Antibody Fv replacements against an Enterococcus KTSC domain-containing protein

The target is a KTSC domain-containing protein from Enterococcus.

Target sequence: MRMTPVKSSFLSAFGYDRDSKELCVVFPSGAYTHSGVPQNIYEGLSTAQSKDFFYRRHIAQYPIRKEN

Starting Fv, numbered sequentially along each chain: VH: QVQLQQSGTELVMPGASVKMSCKASGYTFTDYFIHWVKQRPGQGLEWIGSIYAGTGEISHNEKFKGKATLTVDESSSTAYMQLSSLTSEDSAVYFCSRSLRDTFVMDYWGQGTSVTVSS VL: DIVLTQSPAILSVSPGERVSFSCRASQNVIMFLHWYQQRTNESPRLIIKYISTLESGIPSRFSGSGSGTDFTLSINSVESEDIADYYCQQSMMFPFTFGGGTKLELK

Here is the predicted structure of the unmutated complex.
Amino acid sequence: MRMTPVKSSFLSAFGYDRDSKELCVVFPSGAYTHSGVPQNIYEGLSTAQSKDFFYRRHIAQYPIRKEN
Amino acid sequence: QVQLQQSGTELVMPGASVKMSCKASGYTFTDYFIHWVKQRPGQGLEWIGSIYAGTGEISHNEKFKGKATLTVDESSSTAYMQLSSLTSEDSAVYFCSRSLRDTFVMDYWGQGTSVTVSS
Amino acid sequence: DIVLTQSPAILSVSPGERVSFSCRASQNVIMFLHWYQQRTNESPRLIIKYISTLESGIPSRFSGSGSGTDFTLSINSVESEDIADYYCQQSMMFPFTFGGGTKLELK
Repeated sequence: MRMTPVKSSFLSAFGYDRDSKELCVVFPSGAYTHSGVPQNIYEGLSTAQSKDFFYRRHIAQYPIRKEN
Repeated sequence: QVQLQQSGTELVMPGASVKMSCKASGYTFTDYFIHWVKQRPGQGLEWIGSIYAGTGEISHNEKFKGKATLTVDESSSTAYMQLSSLTSEDSAVYFCSRSLRDTFVMDYWGQGTSVTVSS
Repeated sequence: DIVLTQSPAILSVSPGERVSFSCRASQNVIMFLHWYQQRTNESPRLIIKYISTLESGIPSRFSGSGSGTDFTLSINSVESEDIADYYCQQSMMFPFTFGGGTKLELK
């Protein structure tokens, strides 16, 4: 999965796999993956002015797992 | 000095509406969310909703949709909450608080507005 | 909605004792877990943000720890001014939620 660096308060990077619809996000505590994320939601994150806000408003509710 | 000054105690009848205010000073109002939090007597804290003062964008607890209406007035640096169709379940202290848009940490709180709905 | 469960409901201690407050989340909140103190007839006051970061002006006897779903607030040596209700709160996702609170009282 290719990761895009981010300047924000907590989110340092994110990546998306359109085939599996998995969105990986990186925080100080590690990497997490959300399942079932539509491509238009990923695109919204990519263009958002506040990615921390967009994440909590639109992405946080999708099923999550912590990566090893 | 950061302050959130809330309006005074409200004693209201069932079925009425009440509009309370939260006046901000000492910081850039439009950079922050204003949050509203309910506390019934002897009970814990319940988040009602938030409004971003810079755009008027609202996030709300679905439980309070239709009950609570959130607005801001940028020119007076004041946030408002209106509660409608009041019942005894609405008798509580209502706090406002602020957070930066990106952090969502409620670092300053108003003193609270007490609402008592009489029968 | 993310449910935060605080335990115990009441802690009764003598001054100088160490105490710990538990908060458990129904799902992972990453690092978006904060603690508030509320003294009788006062507004809530932020004491710990992001699990373990002490808010400016808060005494160093307060500390926070935990990860994911299990979180702890600790006071090394309780002082009388610490008598209050304590709430955890998550800002991971909307709606934001608070725990039910733990009351700290003197024996």

All structures and outcomes are computed, and none is measured experimentally.

The first design makes the light-chain replacement F94D, where Phe94 rests against target Phe53, Arg56 and Arg57. Predicted affinity decreases relative to the start. Asp94 forms a salt bridge with target Arg57, which apparently does not make up for the ring's packing.

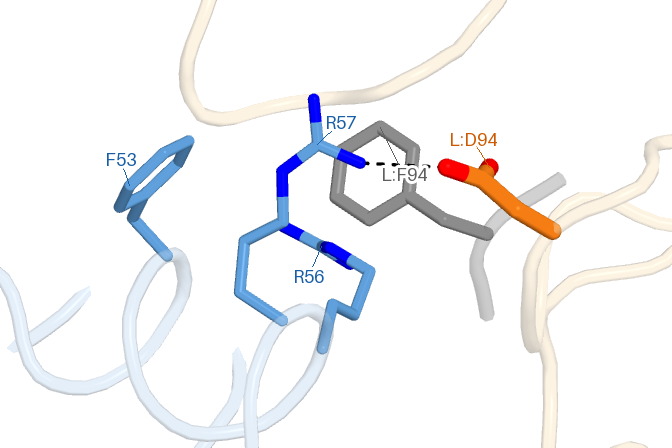
Light-chain F94D, with the old side chain gray, the new one orange, and target Phe53, Arg56 and Arg57 blue. Dashes in these pictures mark polar contacts in a single prediction; the text follows the consensus of the predictions, so the two can differ.

Light-chain M92I replaces a methionine lying against target Tyr55 and Ala60. Predicted affinity is essentially unchanged, and methionine stays. Ile92 only grazes these residues and target Arg56, suggesting that close packing here contributes little.

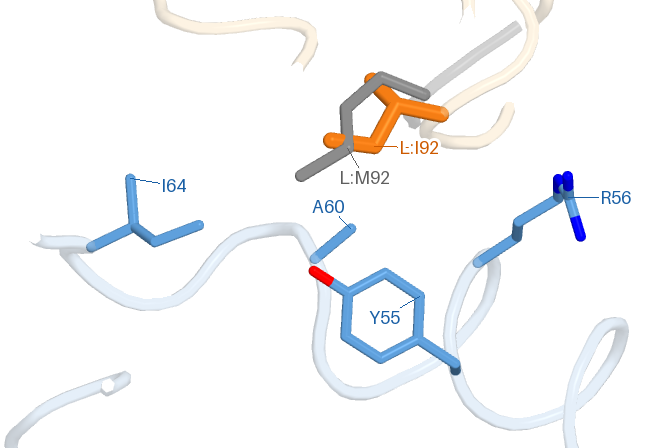
Light-chain M92I beside target Tyr55, Arg56 and Ala60.

The next design combines heavy-chain F33L and F104I with light-chain I30M. Both phenylalanines contact target Phe53, Phe104 also meets target Arg56, and Ile30 touches target Phe27, Tyr32 and Ile64. The design greatly underperforms the start in silico. It has no reliable pose, and no single replacement can be blamed.

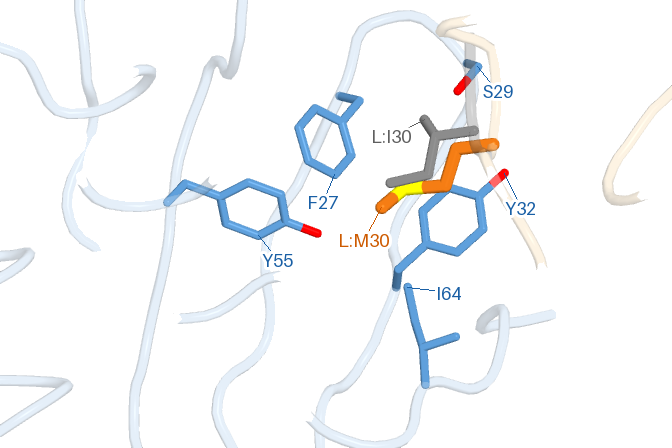
Light-chain I30M near target Phe27, Tyr32 and Ile64.

Light-chain F94L puts leucine in place of the ring that meets target Phe53, Arg56 and Arg57. Predicted affinity decreases sharply, and the Fv cannot be placed with confidence. Since neither aspartate nor leucine substitutes, the site probably favors a broad aromatic face.

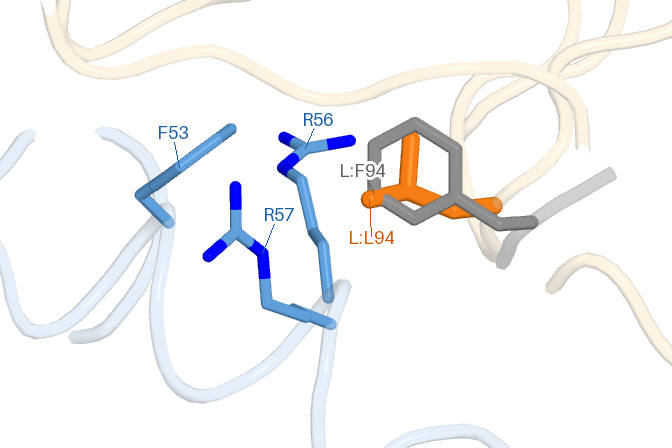
Light-chain F94L with target Phe53, Arg56 and Arg57.

Heavy-chain F104L is tested with light-chain M92S and M93K. On the target, Phe104 touches Phe53 and Arg56, while the two methionines cover Tyr55, Ala60 and Gln61. A large decrease in predicted affinity follows. No dependable pose emerges, and the three effects cannot be separated.

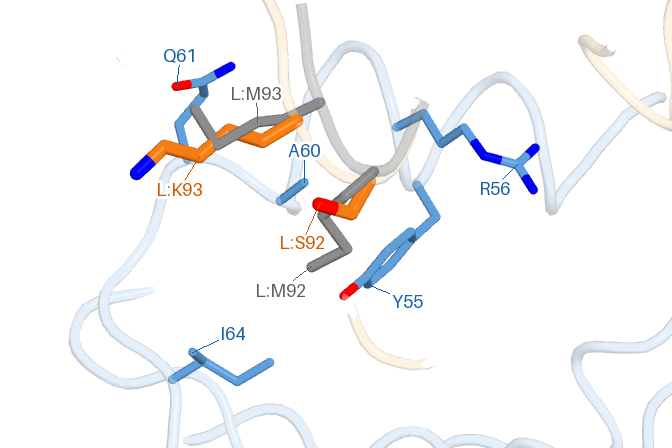
Light-chain M92S and M93K near target Tyr55, Ala60 and Gln61.

Light-chain M31R changes a methionine seated against target Phe10 and Pro28. This design underperforms in silico by a wide margin. Its geometry is uncertain, but a charged group may be poorly suited to these nonpolar neighbors.

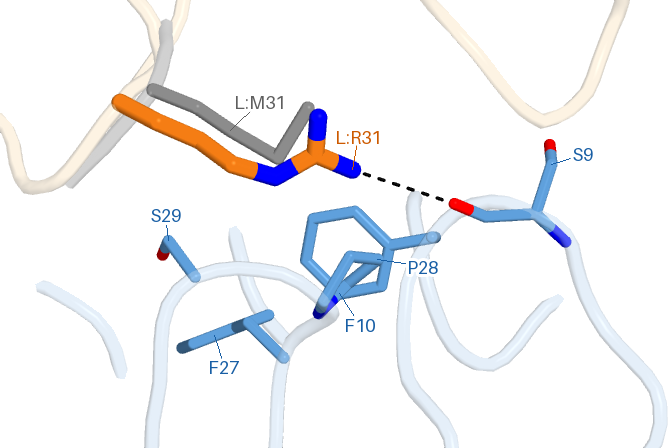
Light-chain M31R beside target Phe10 and Pro28.

Heavy-chain D102Q accompanies light-chain I30V and M31Y. Asp102 hydrogen-bonds to target Ser50 and Arg56 and lies near the like-charged target Asp52. Ile30 contacts target Phe27, Tyr32 and Ile64, and Met31 contacts target Phe10 and Pro28. Predicted affinity decreases. Tyr31 bonds to the backbone of target Phe10 and packs more widely, but Gln102 makes neither hydrogen bond and Val30 falls short of target Ile64. These losses may outweigh the gains.

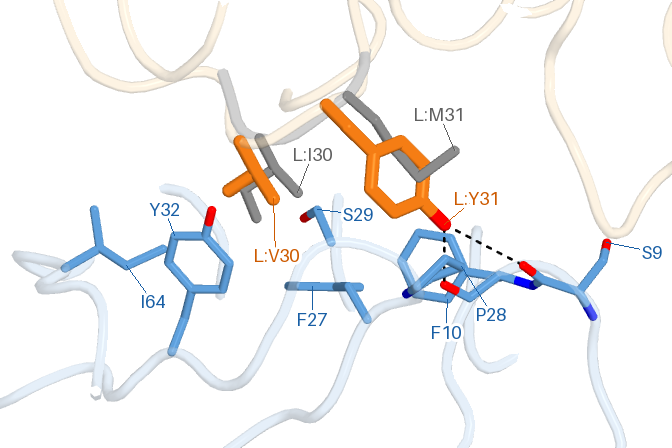
Light-chain I30V and M31Y among target Phe10, Phe27, Tyr32 and Ile64.

Heavy-chain S59I and M106L come with light-chain Y50F. Ser59 brushes target Arg57, Met106 has no stable target contact, and Tyr50 leans on target Phe10. The design outperforms the start in silico, and all three replacements carry forward. Ile59 reaches target Phe53, Phe50 keeps the tyrosine's contact, and Leu106 stays off the interface. The added nonpolar packing is a plausible cause, although it is not tested alone.

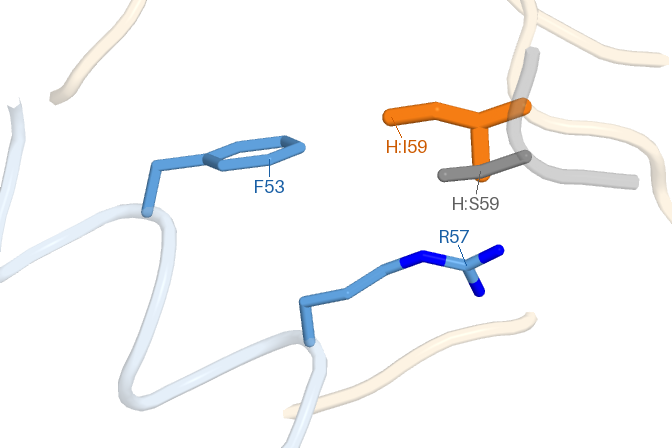
Heavy-chain S59I with target Phe53 and Arg57.

Light-chain Q27N and M93Q alter a glutamine that skims target Ala60 and a methionine that contacts target Ala60 and Gln61. Predicted affinity increases over the best design so far, and both are kept. Gln93 hydrogen-bonds to the backbone of target Ala60 and still meets Gln61, while Asn27 only grazes target Ile64. Heavy-chain Thr103 and light-chain Ser91 gain hydrogen bonds to target Arg56, although heavy-chain Ile59 and light-chain Met92 lose some packing. The new polar contacts may explain the pair's advantage.

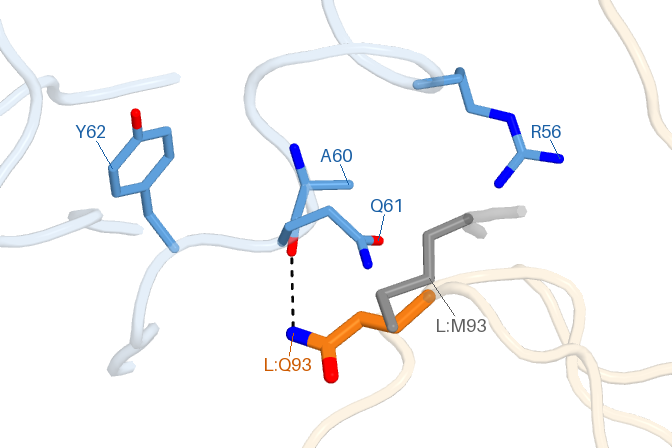
Light-chain M93Q beside target Arg56, Ala60 and Gln61.

Light-chain I30Y is paired with the light-chain reversion F50Y. Ile30 sits among target Phe27, Tyr32 and Ile64, and Phe50 against target Phe10. Predicted affinity decreases steeply, with no trustworthy pose. Tyrosine may be too bulky at position 30, though the reversion could contribute.

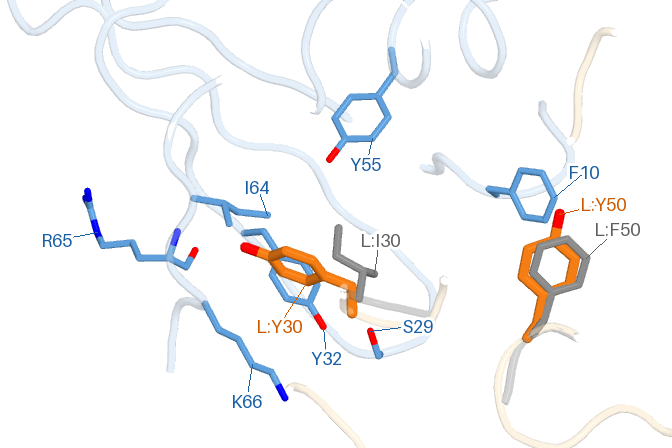
Light-chain I30Y and F50Y, overlaid on the earlier pose, near target Phe10, Tyr32 and Ile64.

Heavy-chain F33M, E57G and R101T are made together. At this stage Phe33 and Arg101 contact target Phe53, and Glu57 forms a salt bridge with target Arg57. In silico, the design strongly underperforms the best design so far. None of the new residues holds a steady target contact, and heavy-chain Phe104 also loses target Phe53. Reduced packing around that ring and the missing salt bridge are likely causes.

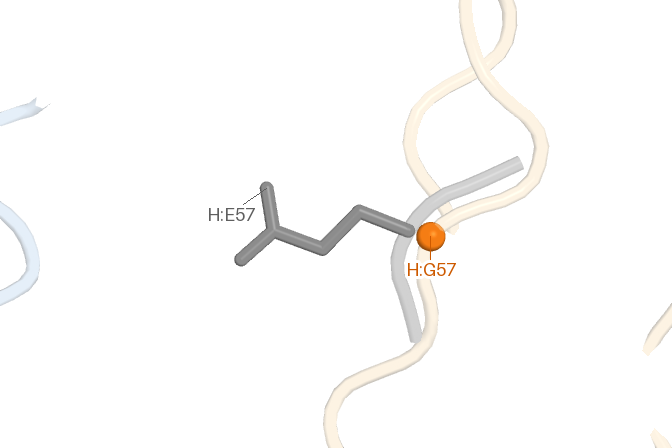
Heavy-chain E57G, with the old binder overlaid on the new pose and no target residue close enough to draw.

Heavy-chain F104L, now alone, replaces the ring touching target Phe53 and Arg56. Predicted affinity increases, and leucine is retained. Leu104 keeps both contacts, while heavy-chain Ile59, heavy-chain Thr103 and light-chain Ile30 gain packing against target Phe53, Phe10 and Tyr55, respectively. Heavy-chain Glu57 loses its salt bridge, and light-chain Phe94 loses contact with target Gln61. Leucine's shape may let the surfaces settle together. The earlier loss with F104L therefore probably involved its companion replacements.

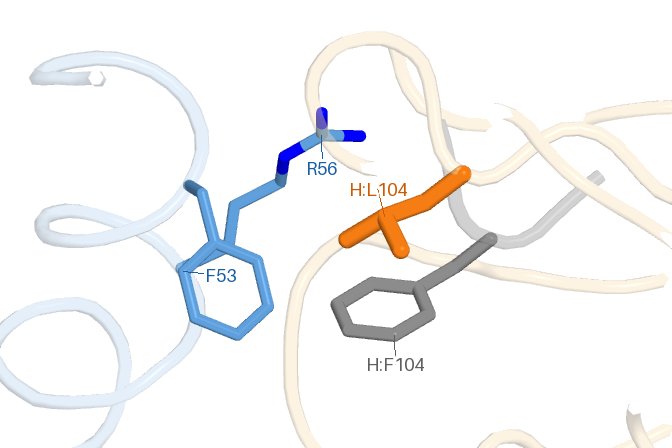
Heavy-chain F104L with target Phe53 and Arg56.

Heavy-chain L104K places lysine where leucine meets target Phe53 and Arg56. The result is a large decrease in predicted affinity. The pose is unresolved, but burying a positive charge beside an arginine is likely to be costly.

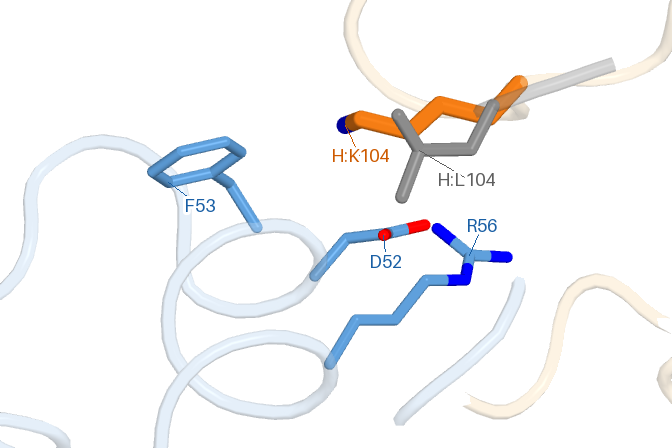
Heavy-chain L104K near target Asp52, Phe53 and Arg56.

Light-chain I30A shortens a side chain that now touches target Phe27, Tyr32, Tyr55 and Ile64. The design underperforms severely in silico. Ala30 reaches only the first two, so it probably underfills this hydrophobic patch. The return of the heavy-chain Glu57 salt bridge does not compensate.

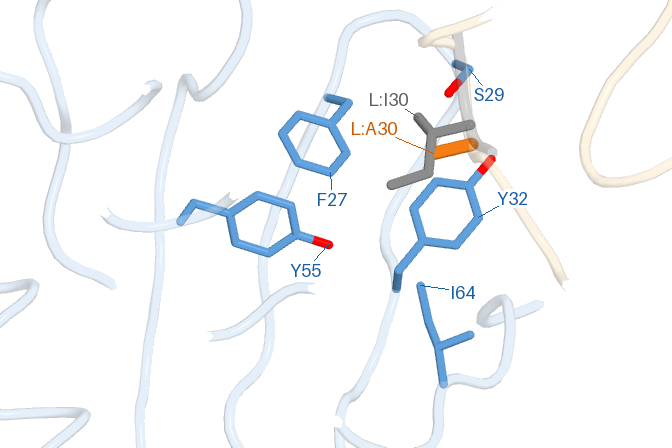
Light-chain I30A among target Phe27, Tyr32, Tyr55 and Ile64.

Heavy-chain I59R exchanges the isoleucine lying against target Phe53 and Arg57. Predicted affinity decreases greatly. No convincing pose is found, and repulsion from target Arg57 is one possible reason.

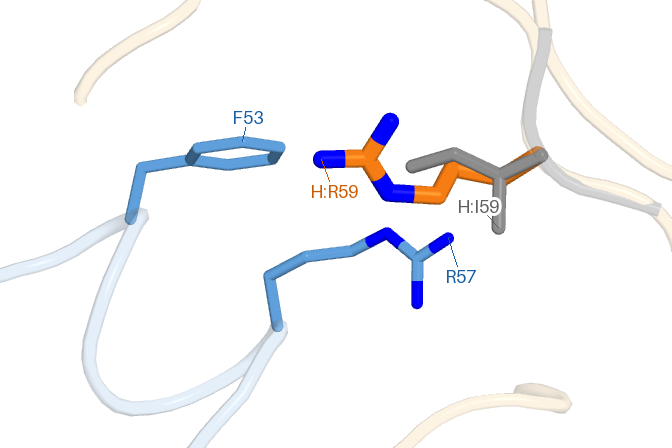
Heavy-chain I59R, overlaid on the earlier pose, with target Phe53 and Arg57.

Heavy-chain I59T joins light-chain I30D. Ile59 contacts target Phe53 and Arg57, and Ile30 contacts target Phe27, Tyr32, Tyr55 and Ile64. In silico the pair underperforms heavily, without a reliable pose. Both replacements put smaller, more polar groups against nonpolar surface, and either could be responsible.

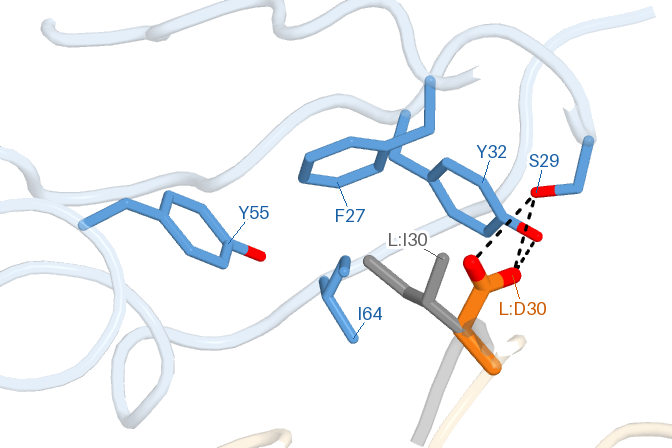
Light-chain I30D near target Phe27, Tyr32, Tyr55 and Ile64.

Heavy-chain T103F is combined with light-chain F32P. Thr103 touches target Phe10 and bonds through its backbone to target Arg56, while Phe32 spans target Phe10, Phe27 and Arg56. Predicted affinity decreases sharply. Phe103 retains only the backbone bond and Pro32 only the contact with target Phe10. Lost packing is a likely cause, and proline may also distort its loop.

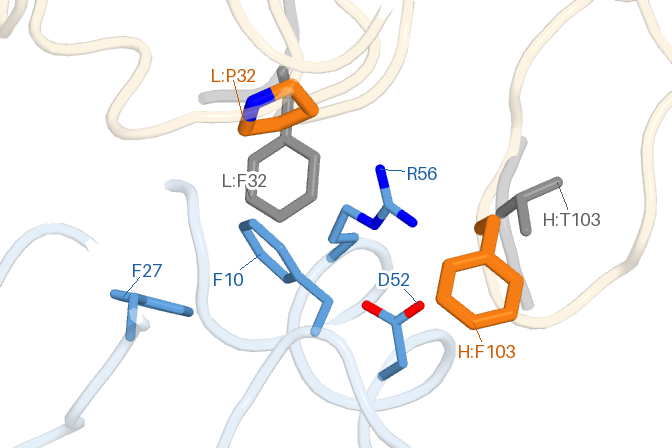
Light-chain F32P and heavy-chain T103F with target Phe10, Phe27 and Arg56.

Two reversions, heavy-chain I59S and light-chain F50Y, are tested with light-chain M92I. Ile59 meets target Phe53 and Arg57, Phe50 meets target Phe10, and Met92 meets target Tyr55 and Ala60. The design greatly underperforms the best design so far in silico, and its placement is uncertain. Because M92I was neutral earlier, the reversions are the likelier cause, though the surrounding sequence has since changed.

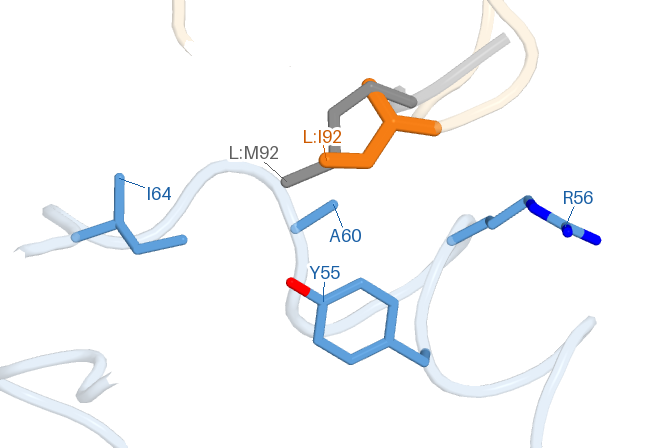
Light-chain M92I near target Tyr55, Arg56 and Ala60.

The best design overall carries heavy-chain S59I, F104L and M106L and light-chain Q27N, Y50F and M93Q. It far outperforms the start in silico, and its interface is predicted with confidence.

Final sequence: VH: QVQLQQSGTELVMPGASVKMSCKASGYTFTDYFIHWVKQRPGQGLEWIGSIYAGTGEIIHNEKFKGKATLTVDESSSTAYMQLSSLTSEDSAVYFCSRSLRDTLVLDYWGQGTSVTVSS VL: DIVLTQSPAILSVSPGERVSFSCRASNNVIMFLHWYQQRTNESPRLIIKFISTLESGIPSRFSGSGSGTDFTLSINSVESEDIADYYCQQSMQFPFTFGGGTKLELK

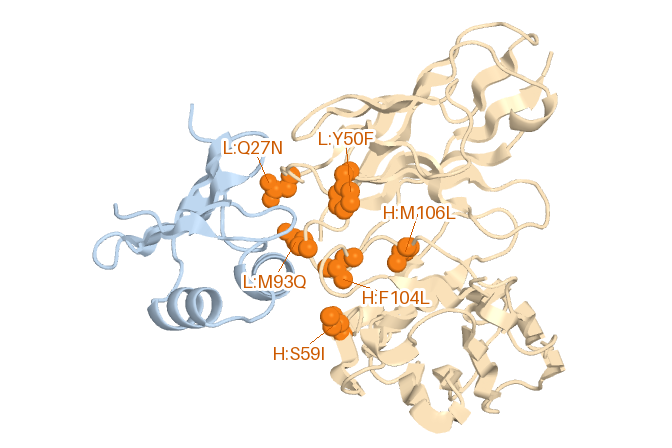
The final complex, with the target pale blue, the binder pale orange, and side chains that differ from the start as orange spheres.

Against this target, the predictions favor closely fitted nonpolar packing supported by hydrogen bonds. Target Phe53 is surrounded by heavy-chain Phe33, Ile59, Arg101 and Leu104 and light-chain Phe94. Single replacements support leucine at heavy-chain 104 and an aromatic ring at light-chain 94. The patch formed by target Phe27, Tyr32, Tyr55 and Ile64 suits a medium-sized branched side chain, isoleucine, at light-chain 30, while light-chain Met31, Phe32 and Phe50 cover target Phe10.

The favored hydrogen bonds run from heavy-chain Asp102 to target Ser50, from light-chain Ser91 and the heavy-chain 102 and 103 backbone to target Arg56, and from light-chain Gln93 to the backbone of target Ala60. The predictions disfavor positive charge at heavy-chain 59 and 104 and light-chain 31, loss of the ring at light-chain 94, and a much smaller side chain at light-chain 30.